Mutations in a nanobody modelled against the bacterial antidote protein HigA

The starting design is a 120-residue nanobody that rests its CDR2 and CDR3 loops against a helical patch of a HigA family addiction module antidote protein. All structures, and all gains, losses and ties reported here, are computational estimates rather than measurements. Numbering runs sequentially along each chain, not by an antibody scheme.

Target: MSKRERVPVLPGEVLFSEFMEPFGLSQNALGRAIKVPPIRIHEIVRGKRALTPDTALRLSKFFCTTAEFWLGLQTGYDLGVAKNGLGVVLDDIKPLPGAVERLKKGVPSAHANDGTDVASHRRLKSKQAA

Starting design: QVQLQESGGGLVQAGGSLRLSCAASGRSLSEFAVAWFRQTPGKEREFVAAISRIYGGTLYADSVKGRLTISRGNAKNTVSLQMNVLKPDDTAVYYCAALEKGGGGKYQYWGQGTQVTVSS

Modelled complex:
């Protein structure tokens, strides 16, 4: 079960490698630009601090992204960590009888689909993230 | 471990266009952020444009905003710099550079450069 052992991608790693390194932004410069102490940026990049809605809004303004982009990264990370920590515990949870059918109809429409993309979030990545 | 080769430079009249290309061998450019720099004799190398590794975000120097466009050519393992409305001040040797994830913002791999000359 290799997925249990995957290291989730840190939001700070994305911030650093996609938005800071290519553009030559130091942690101090970014902190000044979004009006936060540089230690906040440092801790986010190092994975010692969560990327909160406050930080997401500031980053979205500066980088011209959505705040949801940043929070999606944090949510994806948190979900990955939780899945690794729960491991096989989730396998012992049985679906509510009939719930799979409801989830297939969970997208608001007159004609529900088979539910191949039910409640799951699509992570913002690659060209789709723009 | 990745080799970069620029092409597309040359002589062009002011107001004209050129398209520079940066081709990579050895590794895929999808592994790197890619930037263009330029240098005129007697001056420091100047940042021109960059494109990020995964999300394709771009940044341009103020002196070239609205005239130059950086883009990836996924099928050809290339990155291009479309240069429009060229000015004599754009005359320089243009370098392609690649930044490996975690490289600290210091571009590690460089091409040999291609000369762009804009006549008035």
């Amino acid at each position: 079960m290799s997925k249990r052992e995957r290291v989730p991608v840190l939001p700070g790693e994305v911030l650093f490698s996609e938005f800071m390194e290519p553009f030559g932004l130091s942690q101090n410069a970014l902190g000044r630009a979004i009006k936060v102490p540089p230690i906040r940026i440092h801790e986010i990049v190092r994975g010692k601090r969560a990327l909160t809605p406050d930080t997401a809004l500031r980053l979205s303004k500066f980088f011209c992204t959505t705040a949801e982009f940043w929070l999606g990264l944090q949510t994806g990370y948190d979900l990955g960590v939780a899945k690794n920590g729960l491991g096989v515990v989730l396998d012992d949870i049985k679906p509510l009888p009939g719930a799979v059918e409801r989830l297939k109809k969970g997208v608001p429409s007159a004609h529900a689909n088979d539910g191949t993309d039910v409640a799951s979030h699509r992570r913002l990545k690659s060209k789709q993230a723009a | 471990q990745v080799q970069l080769q620029e092409s597309g430079g040359g002589l062009v009249q002011a107001g004209g266009s050129l398209r520079l290309s940066c081709a990579a061998s050895g590794r895929s450019l999808s592994e790197f952020a890619v930037a263009w720099f330029r240098q005129t004799p007697g001056k420091e190398r100047e940042f021109v444009a960059a494109i990020s590794r995964i999300y394709g975000g771009t940044l341009y120097a103020d002196s070239v905003k609205g005239r130059l466009t950086i883009s990836r050519g996924n099928a050809k393992n290339t990155v291009s710099l479309q240069m429009n409305v060229l000015k004599p001040d754009d005359t320089a040797v243009y370098y392609c550079a690649a930044l490996e994830k975690g490289g600290g913002g210091k571009y590690q791999y460089w091409g040999q450069g291609t000369q762009v000359t804009v006549s008035s």

In CDR2, Ser52 through Tyr55 gather around target Glu18, with Arg53 forming a salt bridge, while Ala50 and Leu59 lie against target Phe23. In CDR3, the backbone of Gly102, Gly103 and Gly104 hydrogen bonds to target Glu21, and Lys101 pairs with target Glu13. Each variant is built on the running best and compared with it.

G103P, in CDR3, is strongly disfavored by the calculation. The variant has no reliable placement on the target. Proline lacks an amide hydrogen and restricts the backbone, so it probably cannot reproduce the glycine's hydrogen bond to target Glu21.

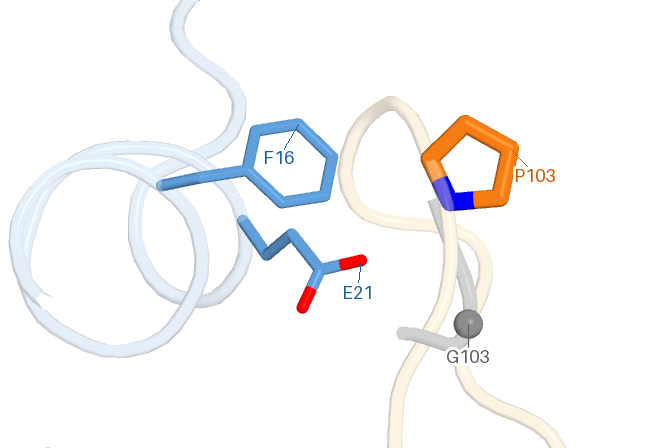
G103P laid onto the earlier pose near target Phe16 and Glu21, with the old side chain gray, the new one orange and target residues blue. Only one of the repeated predictions is pictured each time, with dashes for its possible hydrogen bonds; only those that persist from model to model count as bonds in the text.

The calculation heavily disfavors S52Y with G102R, and yields no dependable complex. Ser52 hydrogen bonded to target Glu18, and Gly102 to target Glu21. Either large replacement could crowd a close polar contact.

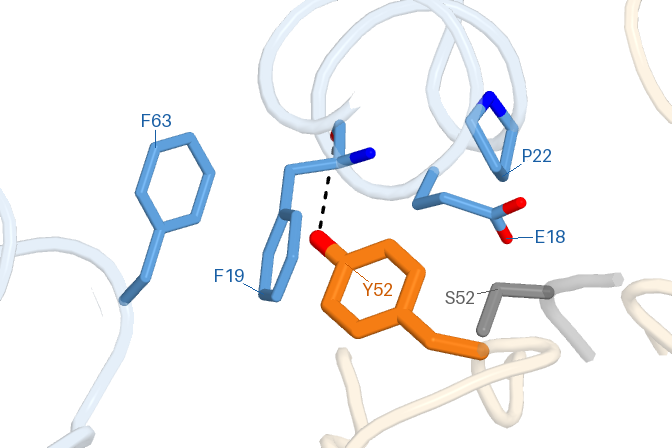
S52Y with target Glu18, Phe19, Pro22 and Phe63.

A33I with R53I is disfavored by a wide margin. Ala33, in CDR1, sat against target Pro22, where a branched side chain may not fit, and isoleucine cannot replace Arg53's salt bridge to target Glu18. With the pose uncertain, the two effects cannot be separated.

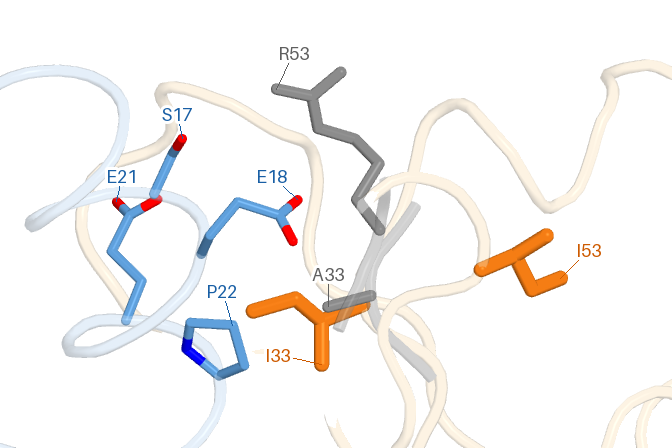
A33I and R53I laid onto the earlier pose near target Ser17, Glu18, Glu21 and Pro22.

Pairing A50M with G104Y is also strongly disfavored, and the binding mode becomes unclear. Methionine may be too long for the space between Ala50 and target Phe23, or tyrosine may disturb the glycine-rich turn that meets target Glu21.

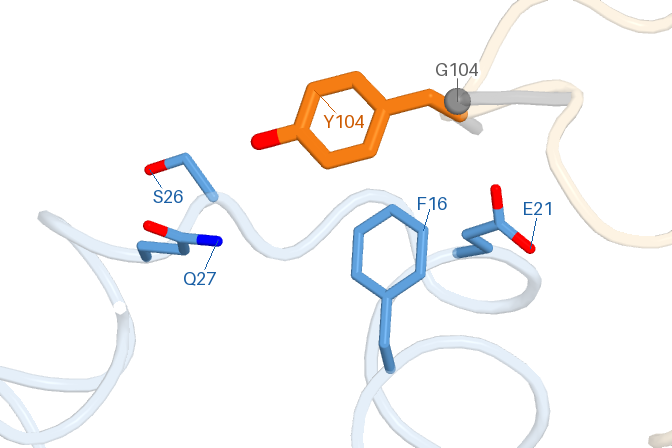
G104Y laid onto the earlier pose near target Phe16, Glu21, Ser26 and Gln27.

For G104D with Y107F, the calculation is sharply unfavorable and finds no trustworthy pose. Aspartate brings a negative charge near target Glu21, while phenylalanine lacks the hydroxyl with which Tyr107, in CDR3, bonds to the backbone of target Pro22. Either could account for the loss.

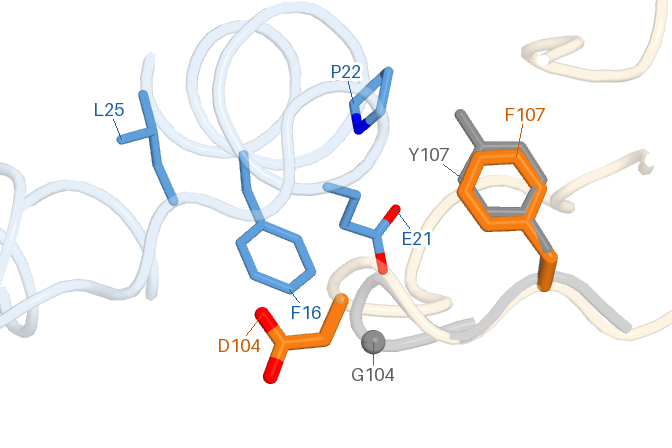
G104D and Y107F laid onto the earlier pose near target Phe16, Glu21, Pro22 and Leu25.

G105M is favored by the calculation and becomes the running best. Gly105, in CDR3, only grazed target Glu21, whereas methionine lies across target Met20, Glu21, Gly24, Leu25 and Ser26, and the pose shifts. The flexible, nonpolar side chain plausibly helps by covering surface that glycine left open.

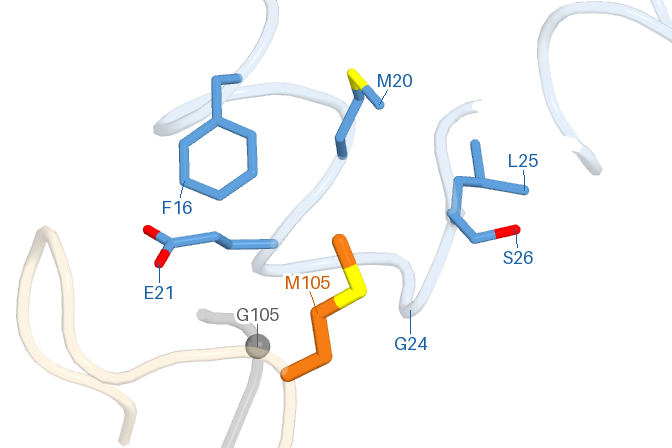
G105M with target Phe16, Met20, Glu21, Gly24, Leu25 and Ser26.

I54G with the reversion M105G is neither favored nor disfavored, so the running best keeps Ile54 and Met105. The methionine's contacts disappear, and position 54 gives up its packing and backbone hydrogen bond with target Glu18. Meanwhile, binder Ser52 gains a bond to the Glu18 backbone, and binder Tyr55 moves from Glu18 to target Phe19. This rearrangement may offset the losses, though the contacts do not clearly explain the tie.

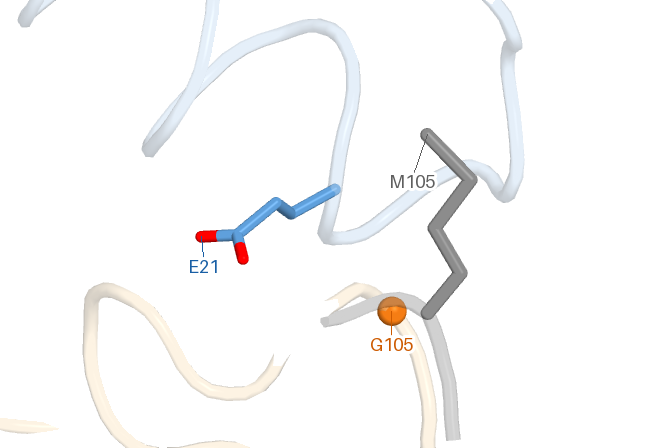
M105G near target Glu21, with the old binder laid onto the new pose.

The calculation strongly disfavors R53S with Y107D, leaving the complex poorly defined. Serine cannot form the salt bridge to target Glu18, and aspartate removes the ring that rested on target Pro22. Both also make the binder more negative opposite an acidic patch.

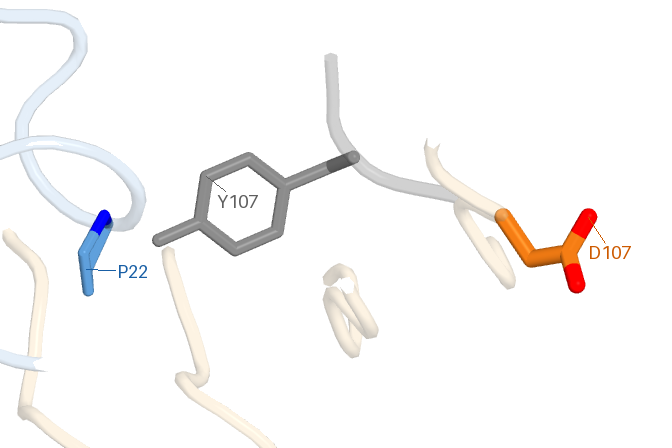
Y107D laid onto the earlier pose near target Pro22.

A50P with L99F is favored, and both mutations are carried forward. Pro50 keeps the contact with target Phe23, while Phe99, in CDR3, reaches target Pro22 as well as the Glu21 that leucine touched. The pose shifts: binder Ser52 leaves target Glu18 for Phe19 and Phe23, binder Arg53 loses its backbone bond to Glu18, and framework Phe47 meets target Phe23. Nonpolar packing appears to outweigh the lost hydrogen bonds, although neither mutation can be credited alone.

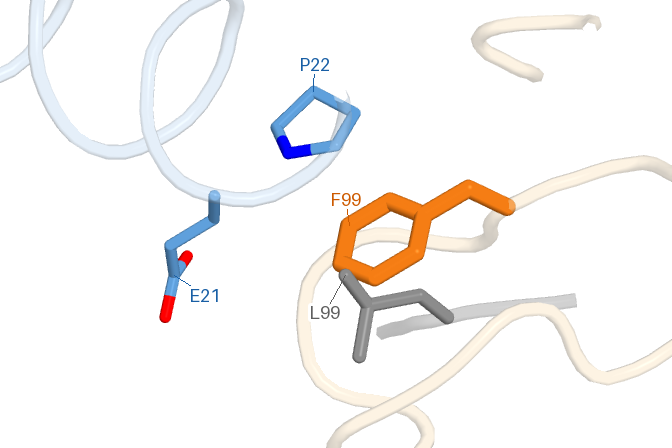
L99F with target Glu21 and Pro22.

S52T with G57D is heavily disfavored by the calculation and cannot be placed with confidence. Ser52 now sits against target Phe19 and Phe23, perhaps without room for another methyl group. Gly57, also in CDR2, skims those rings and target Phe63 and Thr65, a mostly nonpolar setting where burying a charge would likely be costly.

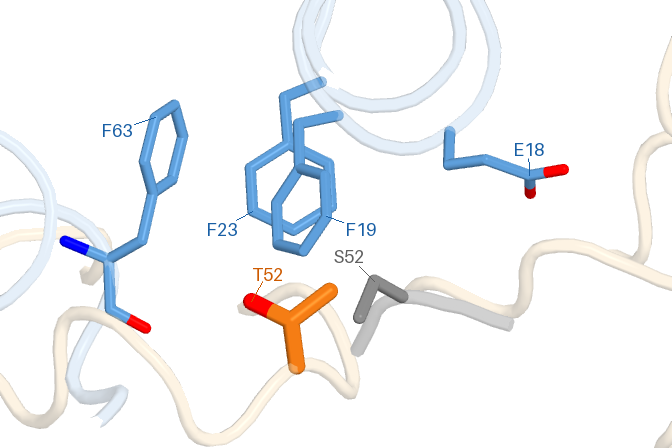
S52T laid onto the earlier pose near target Glu18, Phe19, Phe23 and Phe63.

Combining L59H with Y107K is likewise strongly disfavored, and no convincing pose emerges. Leu59 lay against target Phe23 and Phe62, which may suit the more polar histidine poorly. Lysine, for its part, has no ring to lay over target Pro22.

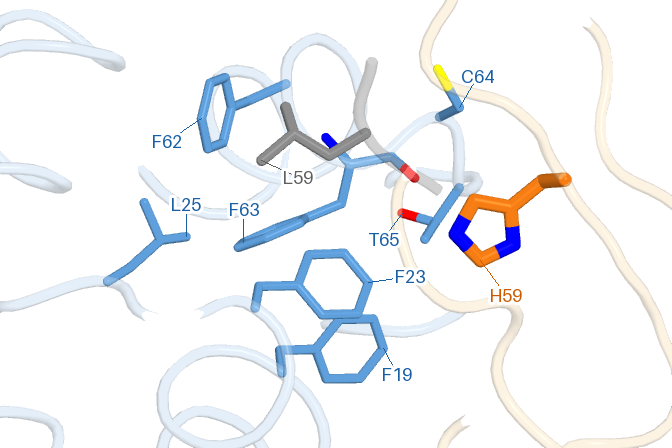
L59H laid onto the earlier pose near target Phe19, Phe23, Leu25, Phe62, Phe63, Cys64 and Thr65.

The calculation disfavors F99L with Y107R by a large margin, again without a reliable complex. Both aromatic rings that met target Pro22 are gone. Since earlier designs held a pose with Leu99, the loss of Tyr107 is the likelier cause, though this is not isolated.

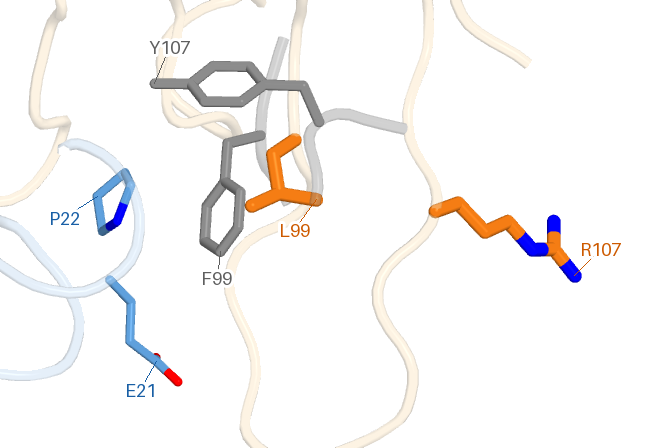
F99L and Y107R laid onto the earlier pose near target Glu21 and Pro22.

Y55W with G57L is strongly disfavored. Tyr55 contacted target Thr65, Thr66 and Phe69 and hydrogen bonded to Thr66, but tryptophan lies instead by target Val14 and Glu18. Leu57 touches target Phe19. In the shifted pose, binder Ser52 and Ile54 hydrogen bond to target Glu18, while Ser52 leaves the target phenylalanines and binder Arg53 loses its salt bridge. The added bulk seems to push CDR2 off the aromatic patch.

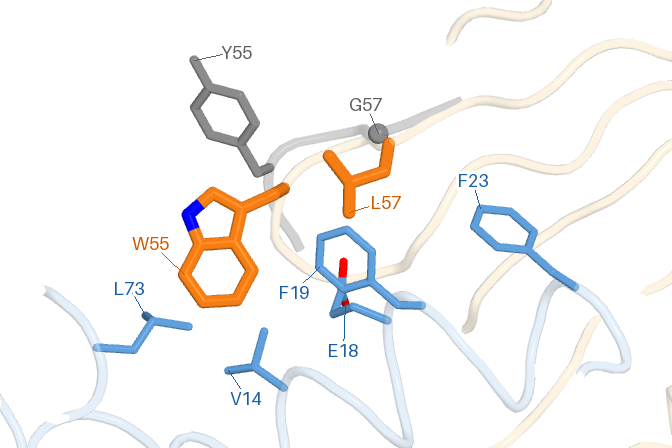
Y55W and G57L near target Val14, Glu18, Phe19, Phe23 and Leu73, with the old binder laid onto the new pose.

G57T with Y107F is also greatly disfavored, and its placement is uncertain. Branched threonine may be too wide or polar beside target Phe19, Phe23 and Phe63, and phenylalanine again removes the hydrogen bond to the backbone of target Pro22.

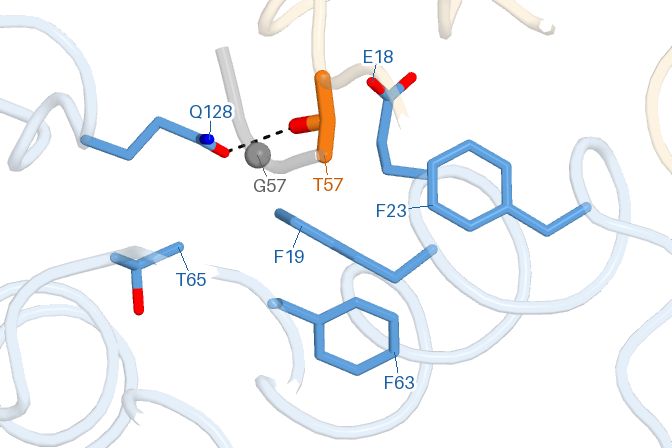
G57T with target Glu18, Phe19, Phe23, Phe63, Thr65 and Gln128.

The calculation favors Y55E with G57A, which becomes the running best. Ala57 packs against target Phe19, Phe23 and Phe63, where glycine made only glancing contact. Glu55 keeps target Thr65 and Phe69, adds Phe19 and loses Thr66, and binder Thr58 loses a backbone hydrogen bond to target Phe63. A methyl group may be just enough to fill the space among the rings, but the two mutations share the credit, and the contacts show no role for the new charge.

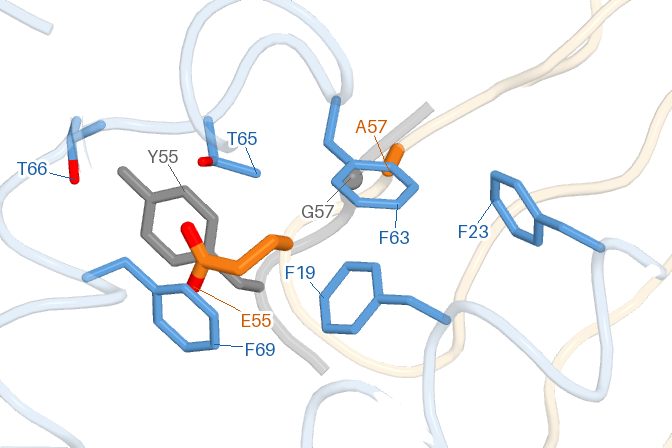
Y55E and G57A with target Phe19, Phe23, Phe63, Thr65, Thr66 and Phe69.

The best design overall carries A50P, Y55E, G57A, L99F and G105M. It is strongly favored over the starting design, and its interface is predicted with confidence.

Final design: QVQLQESGGGLVQAGGSLRLSCAASGRSLSEFAVAWFRQTPGKEREFVAPISRIEGATLYADSVKGRLTISRGNAKNTVSLQMNVLKPDDTAVYYCAAFEKGGGMKYQYWGQGTQVTVSS

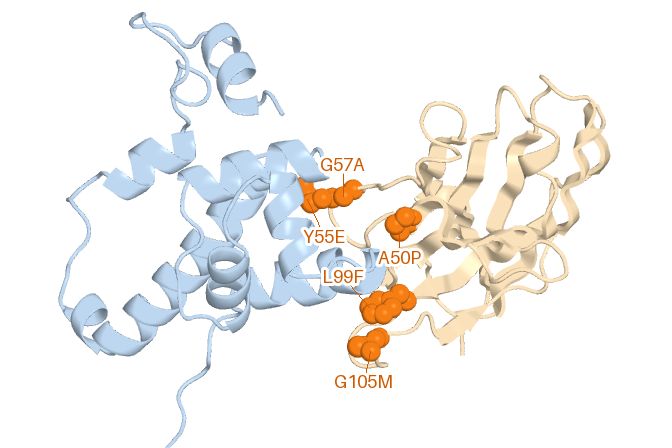
The final complex, with the target pale blue, the binder pale orange and side chains that differ from the start as orange spheres.

For this target, the predictions favor close, largely nonpolar coverage of Phe19, Phe23, Phe62, Phe63 and Phe69. The binder supplies it through compact Pro50, Ser52 and Ala57, hydrophobic Phe47, Ile54 and Leu59, and Glu55 lying along the edge. They also favor aromatic Phe99 and Tyr107 at target Pro22, with Tyr107 bonding to its backbone and small Ala33 alongside, and the salt bridge from binder Arg53 to target Glu18. Met105 was favored when introduced but is not among the final model's main contacts.

The predictions argue against proline at binder position 103 and, less specifically because these mutations came in pairs, against enlarging Ser52, Gly102 or Gly104, exceeding alanine in size at 57, or replacing Arg53 or Tyr107.